Fitting a minibinder to a cyclophilin-like domain

How should a small helical protein meet a surface where aromatic rings sit among acidic and basic side chains? Covering a ring sheds water favorably, while covering a charge usually carries a cost. This site on a cyclophilin TM1367-like domain-containing protein from Pseudomonadota presented both.

The target sequence: MRKLKISVGKVHLEVELLDTPTADAIYAAAPFESRAATWDGEVYFTIPVKAEREADARAVVELGELAYRVEGEAVVIAFAPTPASVGDEIRLAAPENIWAKGPVEPHAMLKIEPGELVKVEPVSA

The starting minibinder, 82 residues long: NNEEEEEEKERLVKEFNKLAKRVFKKIKELKQKGFPEDVKEEDALELLVKIKVYNGRMPEKSKEELEEIIKEMEEFLKKVEQ

Folding the sequences together gives this model.
């Protein structure tokens, strides 16, 4: 079971990787740094990974699922309804690759500001 | 010159941010109330993705790319605010 630690400013989370091509590529690229962008219901950051859209990409996600936005080459942590959502669902604007799961806390995500330093690191040596 | 282009880009980034907030608010509203017949939800969501990509990669965007997406946002708003 592969794990990564993701730090966004003072927010830290440890995510478990799924068995997907996108997860493989992200794990192989770690460690790396980035800068956060924020938007209603999303925290996201560009990563040094190119991956193709997977056949099982999803737009509606569960809290704790991490996506990879193919169009922007970015990790997306969606944690609340977005402009694309219907009701209380967490919905991305387009189907994207789900590659990991972790204990995403919406209150912590809301405190992240644009430009905060992102670090992505392997947990086990 | 580079200084003049950087100042122009700063103005375009501010305009981008202003329009993006309006587009986001309008899409939220239309998701609840319904989209006009001449505006496809699919096209609005594609614009939303493009806006998010630009926002996340702003240092890499040229003046011309900013002018293009600003025009796209203005055209969208014109259709849905009439």
């Amino acid at each position: 079971m592969r794990k990564l630690k993701i730090s966004v400013g003072k927010v830290h989370l440890e995510v478990e990787l799924l068995d997907t091509p996108t997860a493989d590529a992200i794990y192989a690229a770690a460690p790396f740094e980035s800068r956060a962008a924020t938007w209603d219901g999303e925290v996201y950051f560009t990563i040094p990974v190119k991956a193709e859209r997977e056949a099982d990409a999803r737009a509606v996600v569960e809290l704790g699922e991490l996506a990879y936005r193919v169009e922007g080459e970015a990790v997306v942590i969606a944690f609340a309804p977005t402009p694309a959502s219907v009701g209380d669902e967490i919905r991305l604007a387009a189907p994207e690759n789900i590659w990991a799961k972790g204990p995403v806390e919406p209150h912590a995500m809301l405190k992240i500001e644009p430009g905060e330093l992102v670090k992505v690191e392997p947990v086990s040596a | 010159n580079n200084e003049e282009e950087e100042e122009e880009k700063e103005r375009l980034v501010k305009e981008f941010n202003k329009l993006a907030k309006r587009v986001f608010k309008k899409i939220k509203e239309l998701k609840q109330k319904g989209f006009p017949e001449d505006v496809k939800e699919e096209d609005a969501l594609e614009l939303l993705v493009k806006i998010k990509v630009y926002n996340g990669r702003m240092p890499e965007k040229s003046k011309e790319e900013l002018e293009e997406i600003i025009k796209e946002m203005e055209e969208f708003l014109k259709k849905v605010e009439q």

All structures and binding effects described here were predicted by computer, and none was measured.

The binder met the site with two helices. The first lay against the target's Trp39 and the loop holding Pro83 and Ala84, while the second reached from Trp39 and Tyr44 to Glu71, Gly72 and Ala93. Each step tried one swap in the working design, meaning the best design up to that point.

The first step was Ala20Tyr, in the binder's first helix, where the alanine rested against the target's Trp39. The variant was predicted to be a far weaker binder than the starting design. No reliable bound arrangement emerged, so there were no new contacts to inspect, but a tyrosine ring probably could not fit where a methyl group had been.

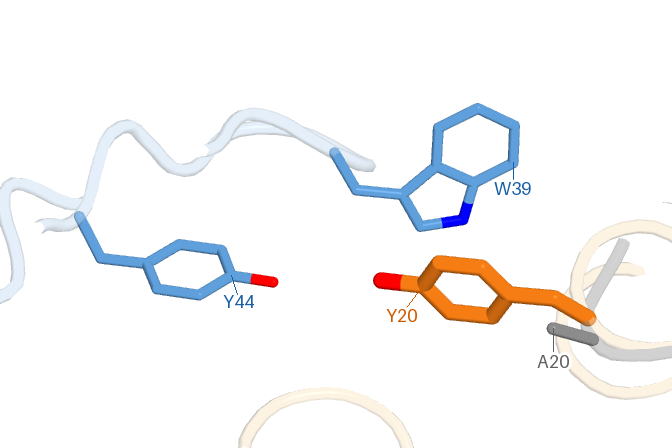
Ala20Tyr, with the old side chain in gray, the new one in orange, and the target's Trp39 and Tyr44 in blue. In every panel, a dashed line is a polar contact in that particular model; the discussion ignores those that don't recur across predictions.

Ala20Gly removed that same methyl group from beside the target's Trp39. Predicted recognition of the target was about the same, and alanine stayed. Glycine only grazed the ring, suggesting that leaving room mattered more here than the methyl contact did.

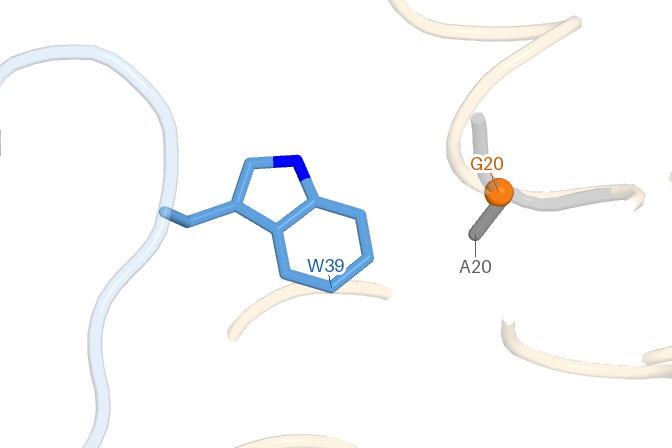
Ala20Gly beside the target's Trp39.

In the second helix, Leu48Val shortened a side chain that touched the target's Ala93. The short version was likely worse binding, so leucine remained. Valine still reached Ala93, and the binder's Lys31 no longer sat near the like charge of the target's Arg91. Neither observation explained the decline, though valine's lower preference for helices may have contributed.

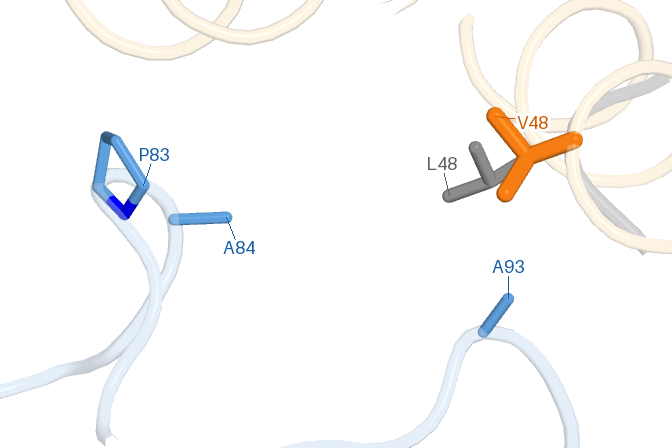
Leu48Val with the target's Pro83, Ala84 and Ala93.

Asn55Phe replaced a second-helix asparagine that lay against the target's Trp39 and hydrogen-bonded to its Tyr44. The swap made the modelled binder far less sticky and was discarded. The complex could not be placed with confidence. Phenylalanine cannot supply the amide's hydrogen bond, and its ring may also have crowded the target's aromatic pair.

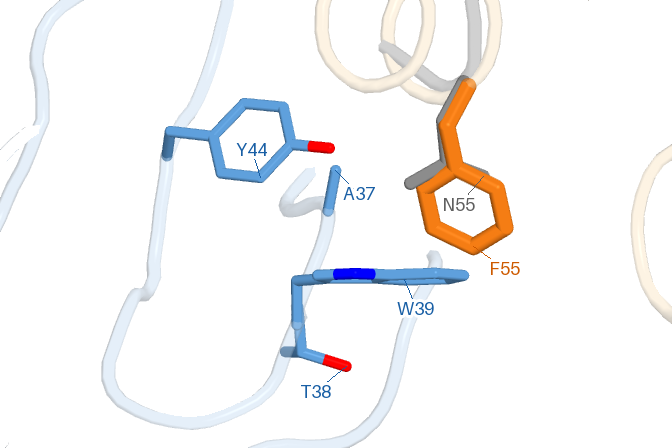
Asn55Phe with the target's Ala37, Thr38, Trp39 and Tyr44.

Val49Ile added a carbon to a second-helix residue touching the target's Glu71 and Ala93. The variant was expected to bind about as tightly as the working design, which kept its valine. Isoleucine met the same partners, so the extra carbon apparently found little more to cover.

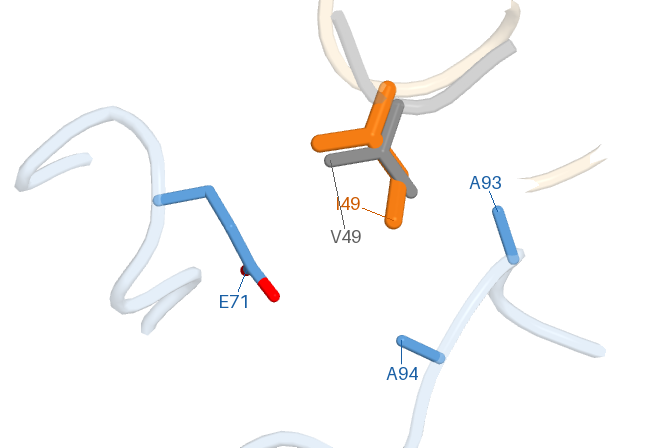
Val49Ile near the target's Glu71, Ala93 and Ala94.

Asn17Tyr changed a first-helix residue that had no consistent contact with the target. This variant was a stronger predicted binder and became the working design. Tyrosine settled against the target's Trp39, plausibly burying more of its broad indole ring. Elsewhere, the binder's Asn55 gained a hydrogen bond to the target backbone at Thr38, while its Ile27 lost touch with the target's Pro83.

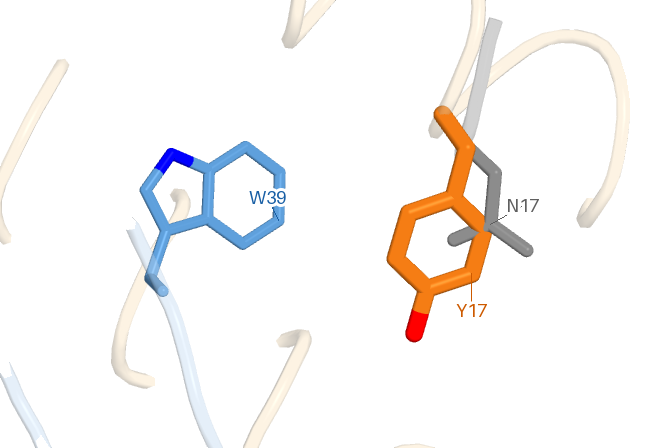
Asn17Tyr beside the target's Trp39.

Lys52Leu removed a second-helix charge with mixed neighbors: the lysine lay against the target's Glu42 and formed a salt bridge with it, but also sat near the target's positive Arg69. Computed recognition was better, and the swap was carried forward. Leucine touched the target's Trp39 and kept the hydrogen bond from its own backbone to Tyr44, although the binder's Leu45 left the target's Ala84. Nonpolar packing and relief from repulsion probably outweighed the lost salt bridge.

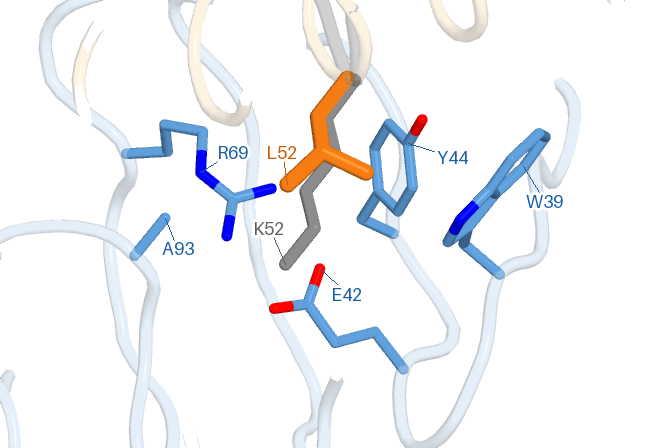
Lys52Leu among the target's Trp39, Glu42, Tyr44, Arg69 and Ala93.

Farther along that helix, Arg57Ser cut back an arginine that touched the target's Thr46, hydrogen-bonded to the backbone of Gly72 and formed a salt bridge with Glu73. In short, binding was likely unchanged, and arginine stayed. Serine made no lasting contact, so the arginine's interactions may have barely repaid the cost of ordering a long, well-hydrated side chain.

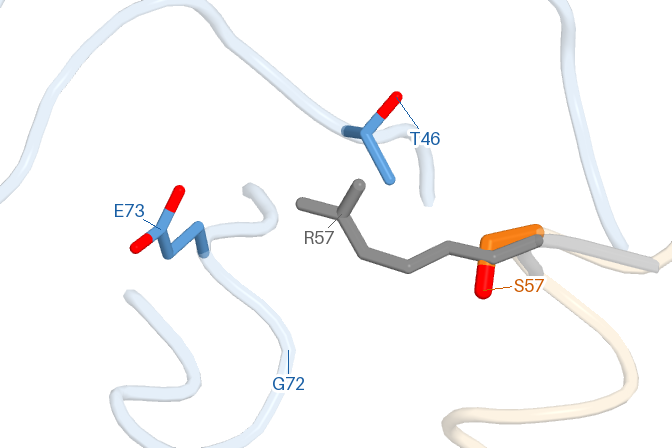
Arg57Ser with the target's Thr46, Gly72 and Glu73.

Leu48Phe put a ring in place of the leucine touching the target's Ala93. It left the modelled binder no more or less sticky and was not adopted. Phenylalanine reached the target's Pro83 and Ala84 as well as Ala93, but the wider contact brought no evident benefit.

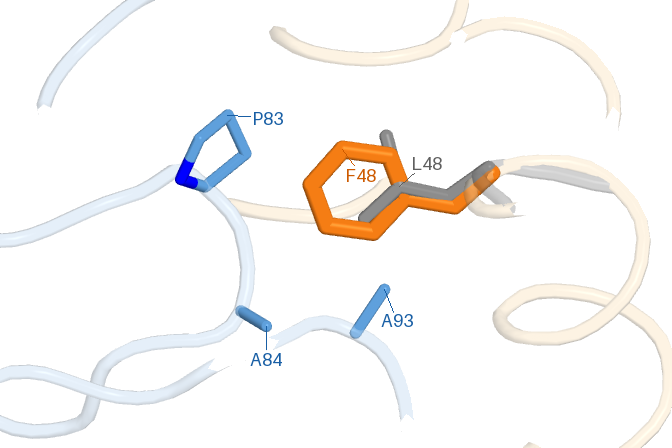
Leu48Phe with the target's Pro83, Ala84 and Ala93.

Arg57Tyr returned to the arginine that engaged the target's Thr46, Gly72 and Glu73. This variant was expected to bind less tightly than the working design and was dropped. Tyrosine lay against Thr46 and Gly72 and kept the hydrogen bond, but lost the salt bridge. Since serine had lost that bridge without penalty, the stiff, bulky ring was the likelier cause.

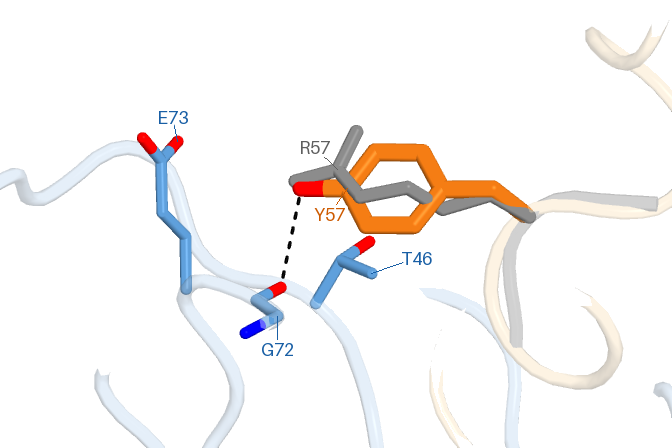
Arg57Tyr with the target's Thr46, Gly72 and Glu73.

Phe24Ser replaced a first-helix ring that touched the target's Trp39 and Pro83 with a small polar group. The result was a stronger binder by prediction, and it became the working design. Serine gave up Pro83 but stayed against Trp39 and hydrogen-bonded to it, while the binder's Leu45 regained the target's Ala84. The new bond may have helped, as may room for the helices to settle.

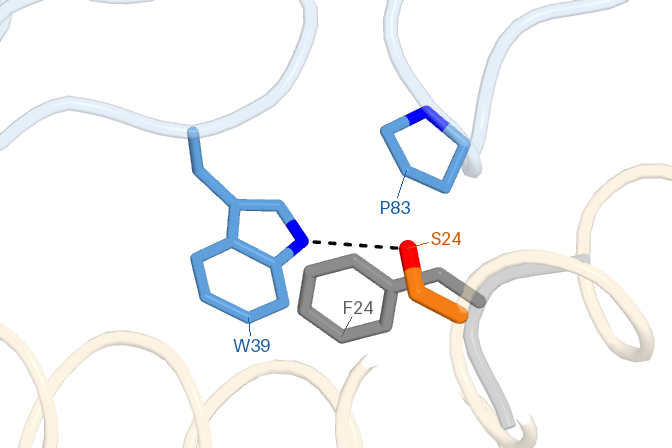
Phe24Ser with the target's Trp39 and Pro83.

Leu52Ala trimmed the leucine, which by now touched the target's Trp39, Tyr44 and Arg69. Predicted recognition was poorer, so leucine was retained. Alanine kept only its backbone hydrogen bond to Tyr44, and the binder's Ser24 lost both its packing and its hydrogen bond with Trp39. The leucine's bulk seemed to support the neighboring contacts as well as its own.

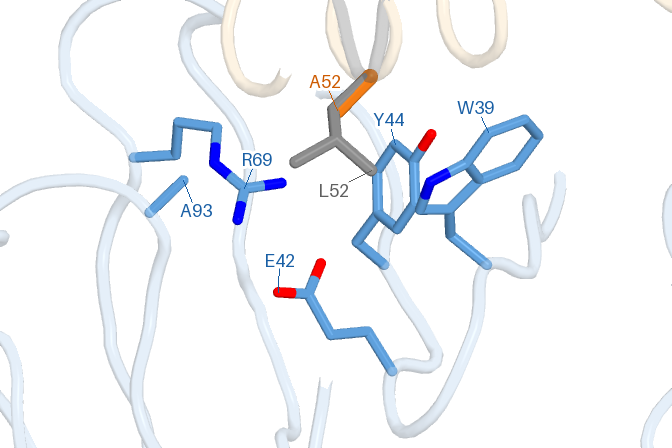
Leu52Ala among the target's Trp39, Glu42, Tyr44, Arg69 and Ala93.

Leu52Ile offered the leucine's partners, the target's Trp39, Tyr44 and Arg69, the same volume with different branching. The verdict was likely no change in binding, and the working design stood. Isoleucine lost Arg69 but kept both rings and the backbone hydrogen bond, suggesting that nonpolar bulk against the aromatics counted for more than exact shape.

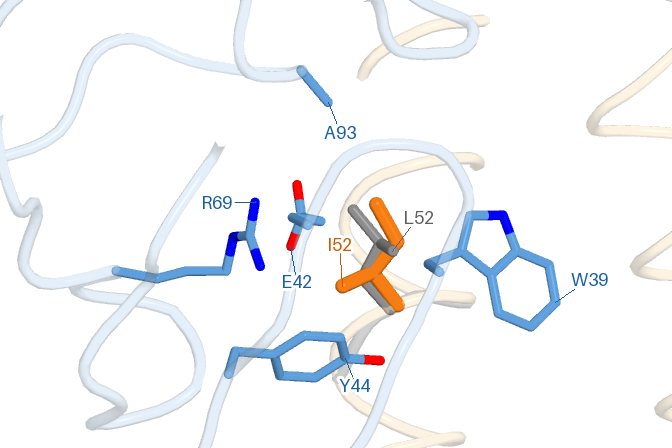
Leu52Ile among the target's Trp39, Glu42, Tyr44, Arg69 and Ala93.

Lys21Leu altered a first-helix lysine that only brushed the target's Trp39. In the model, the binder was about as sticky as before, so lysine stayed. Leucine made fuller contact with Trp39, and the binder's Lys28 formed a salt bridge with the target's Asp40. The contacts did not explain why these additions brought no gain.

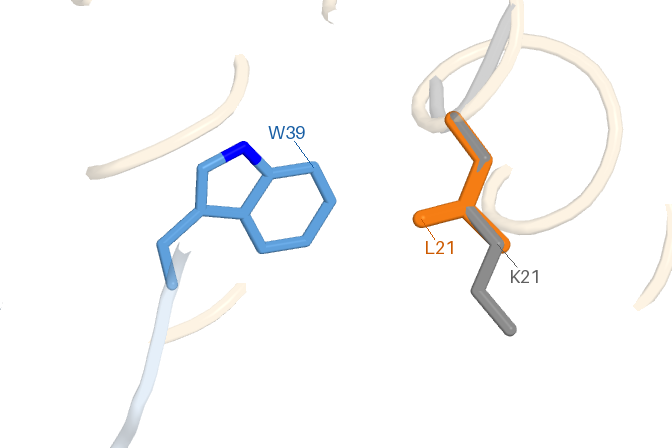
Lys21Leu beside the target's Trp39.

Arg57Gln substituted a neutral amide for the arginine spanning the target's Thr46, Gly72 and Glu73. The variant was predicted to hold on about as tightly as the working design and was not taken up. Glutamine kept only the hydrogen bond to the Gly72 backbone, again implying that the salt bridge was dispensable.

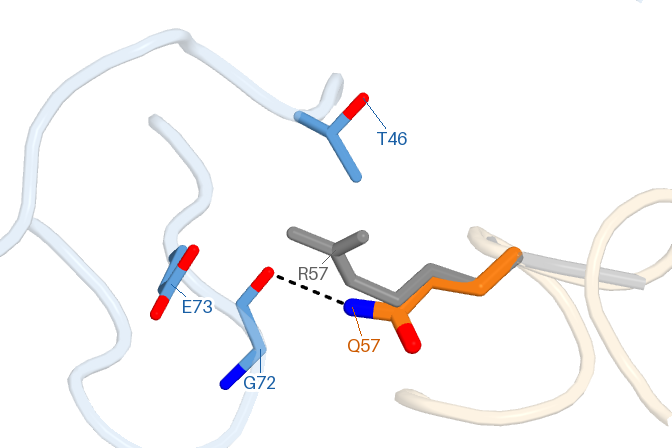
Arg57Gln with the target's Thr46, Gly72 and Glu73.

Arg57Thr placed a short, branched side chain where arginine had reached those same target residues. It was computed to be an equally effective binder, and arginine remained. Threonine scarcely reached the target's Thr46, consistent with a position where a modest polar residue was enough.

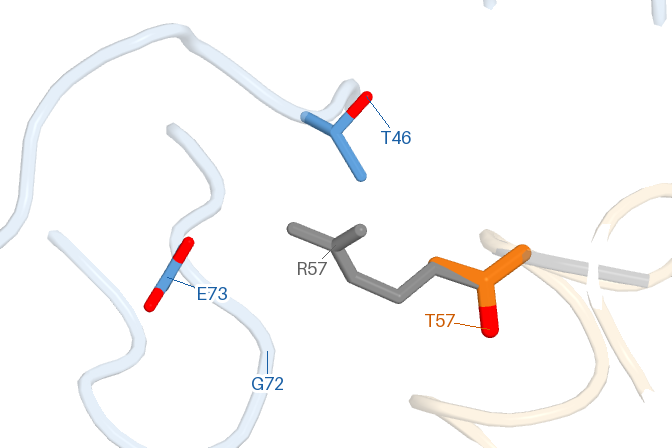
Arg57Thr with the target's Thr46, Gly72 and Glu73.

The best design overall carried Asn17Tyr, Phe24Ser and Lys52Leu. It was predicted to bind far better than the starting design, with a confidently modelled interface.

Its sequence: NNEEEEEEKERLVKEFYKLAKRVSKKIKELKQKGFPEDVKEEDALELLVKILVYNGRMPEKSKEELEEIIKEMEEFLKKVEQ

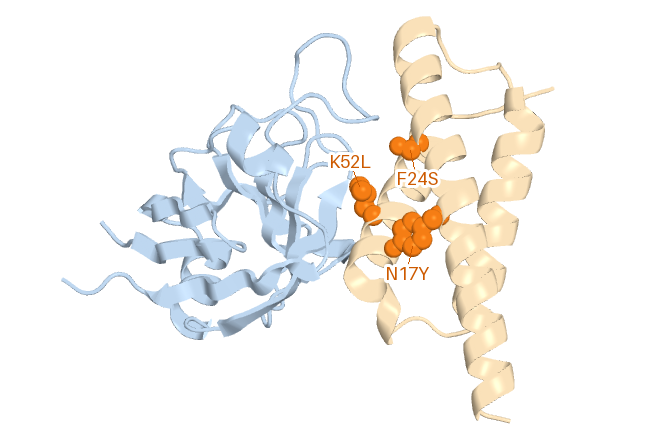
The final complex, with the target in pale blue, the binder in pale orange, and the side chains changed from the start as orange spheres.

The predictions favored a binder that surrounded the target's Trp39 and engaged its Tyr44 with carefully sized side chains. On the binder, that meant an aromatic tyrosine at 17, a tiny residue at 20, a small hydrogen-bonding serine at 24, leucine or isoleucine at 52, and the polar asparagine at 55. Against the target's Ala93, leucine or phenylalanine served at binder position 48, and valine or isoleucine at 49. Position 21 accepted lysine or leucine, and 57 accepted arginine or smaller polar residues.

Above all, the predictions argued against large rings at binder positions 20 and 55. They also disfavored phenylalanine at 24, valine at 48, lysine or alanine at 52, and tyrosine at 57. Fit around the target's tryptophan was a better guide to predicted binding than salt bridges or extra contacts alone.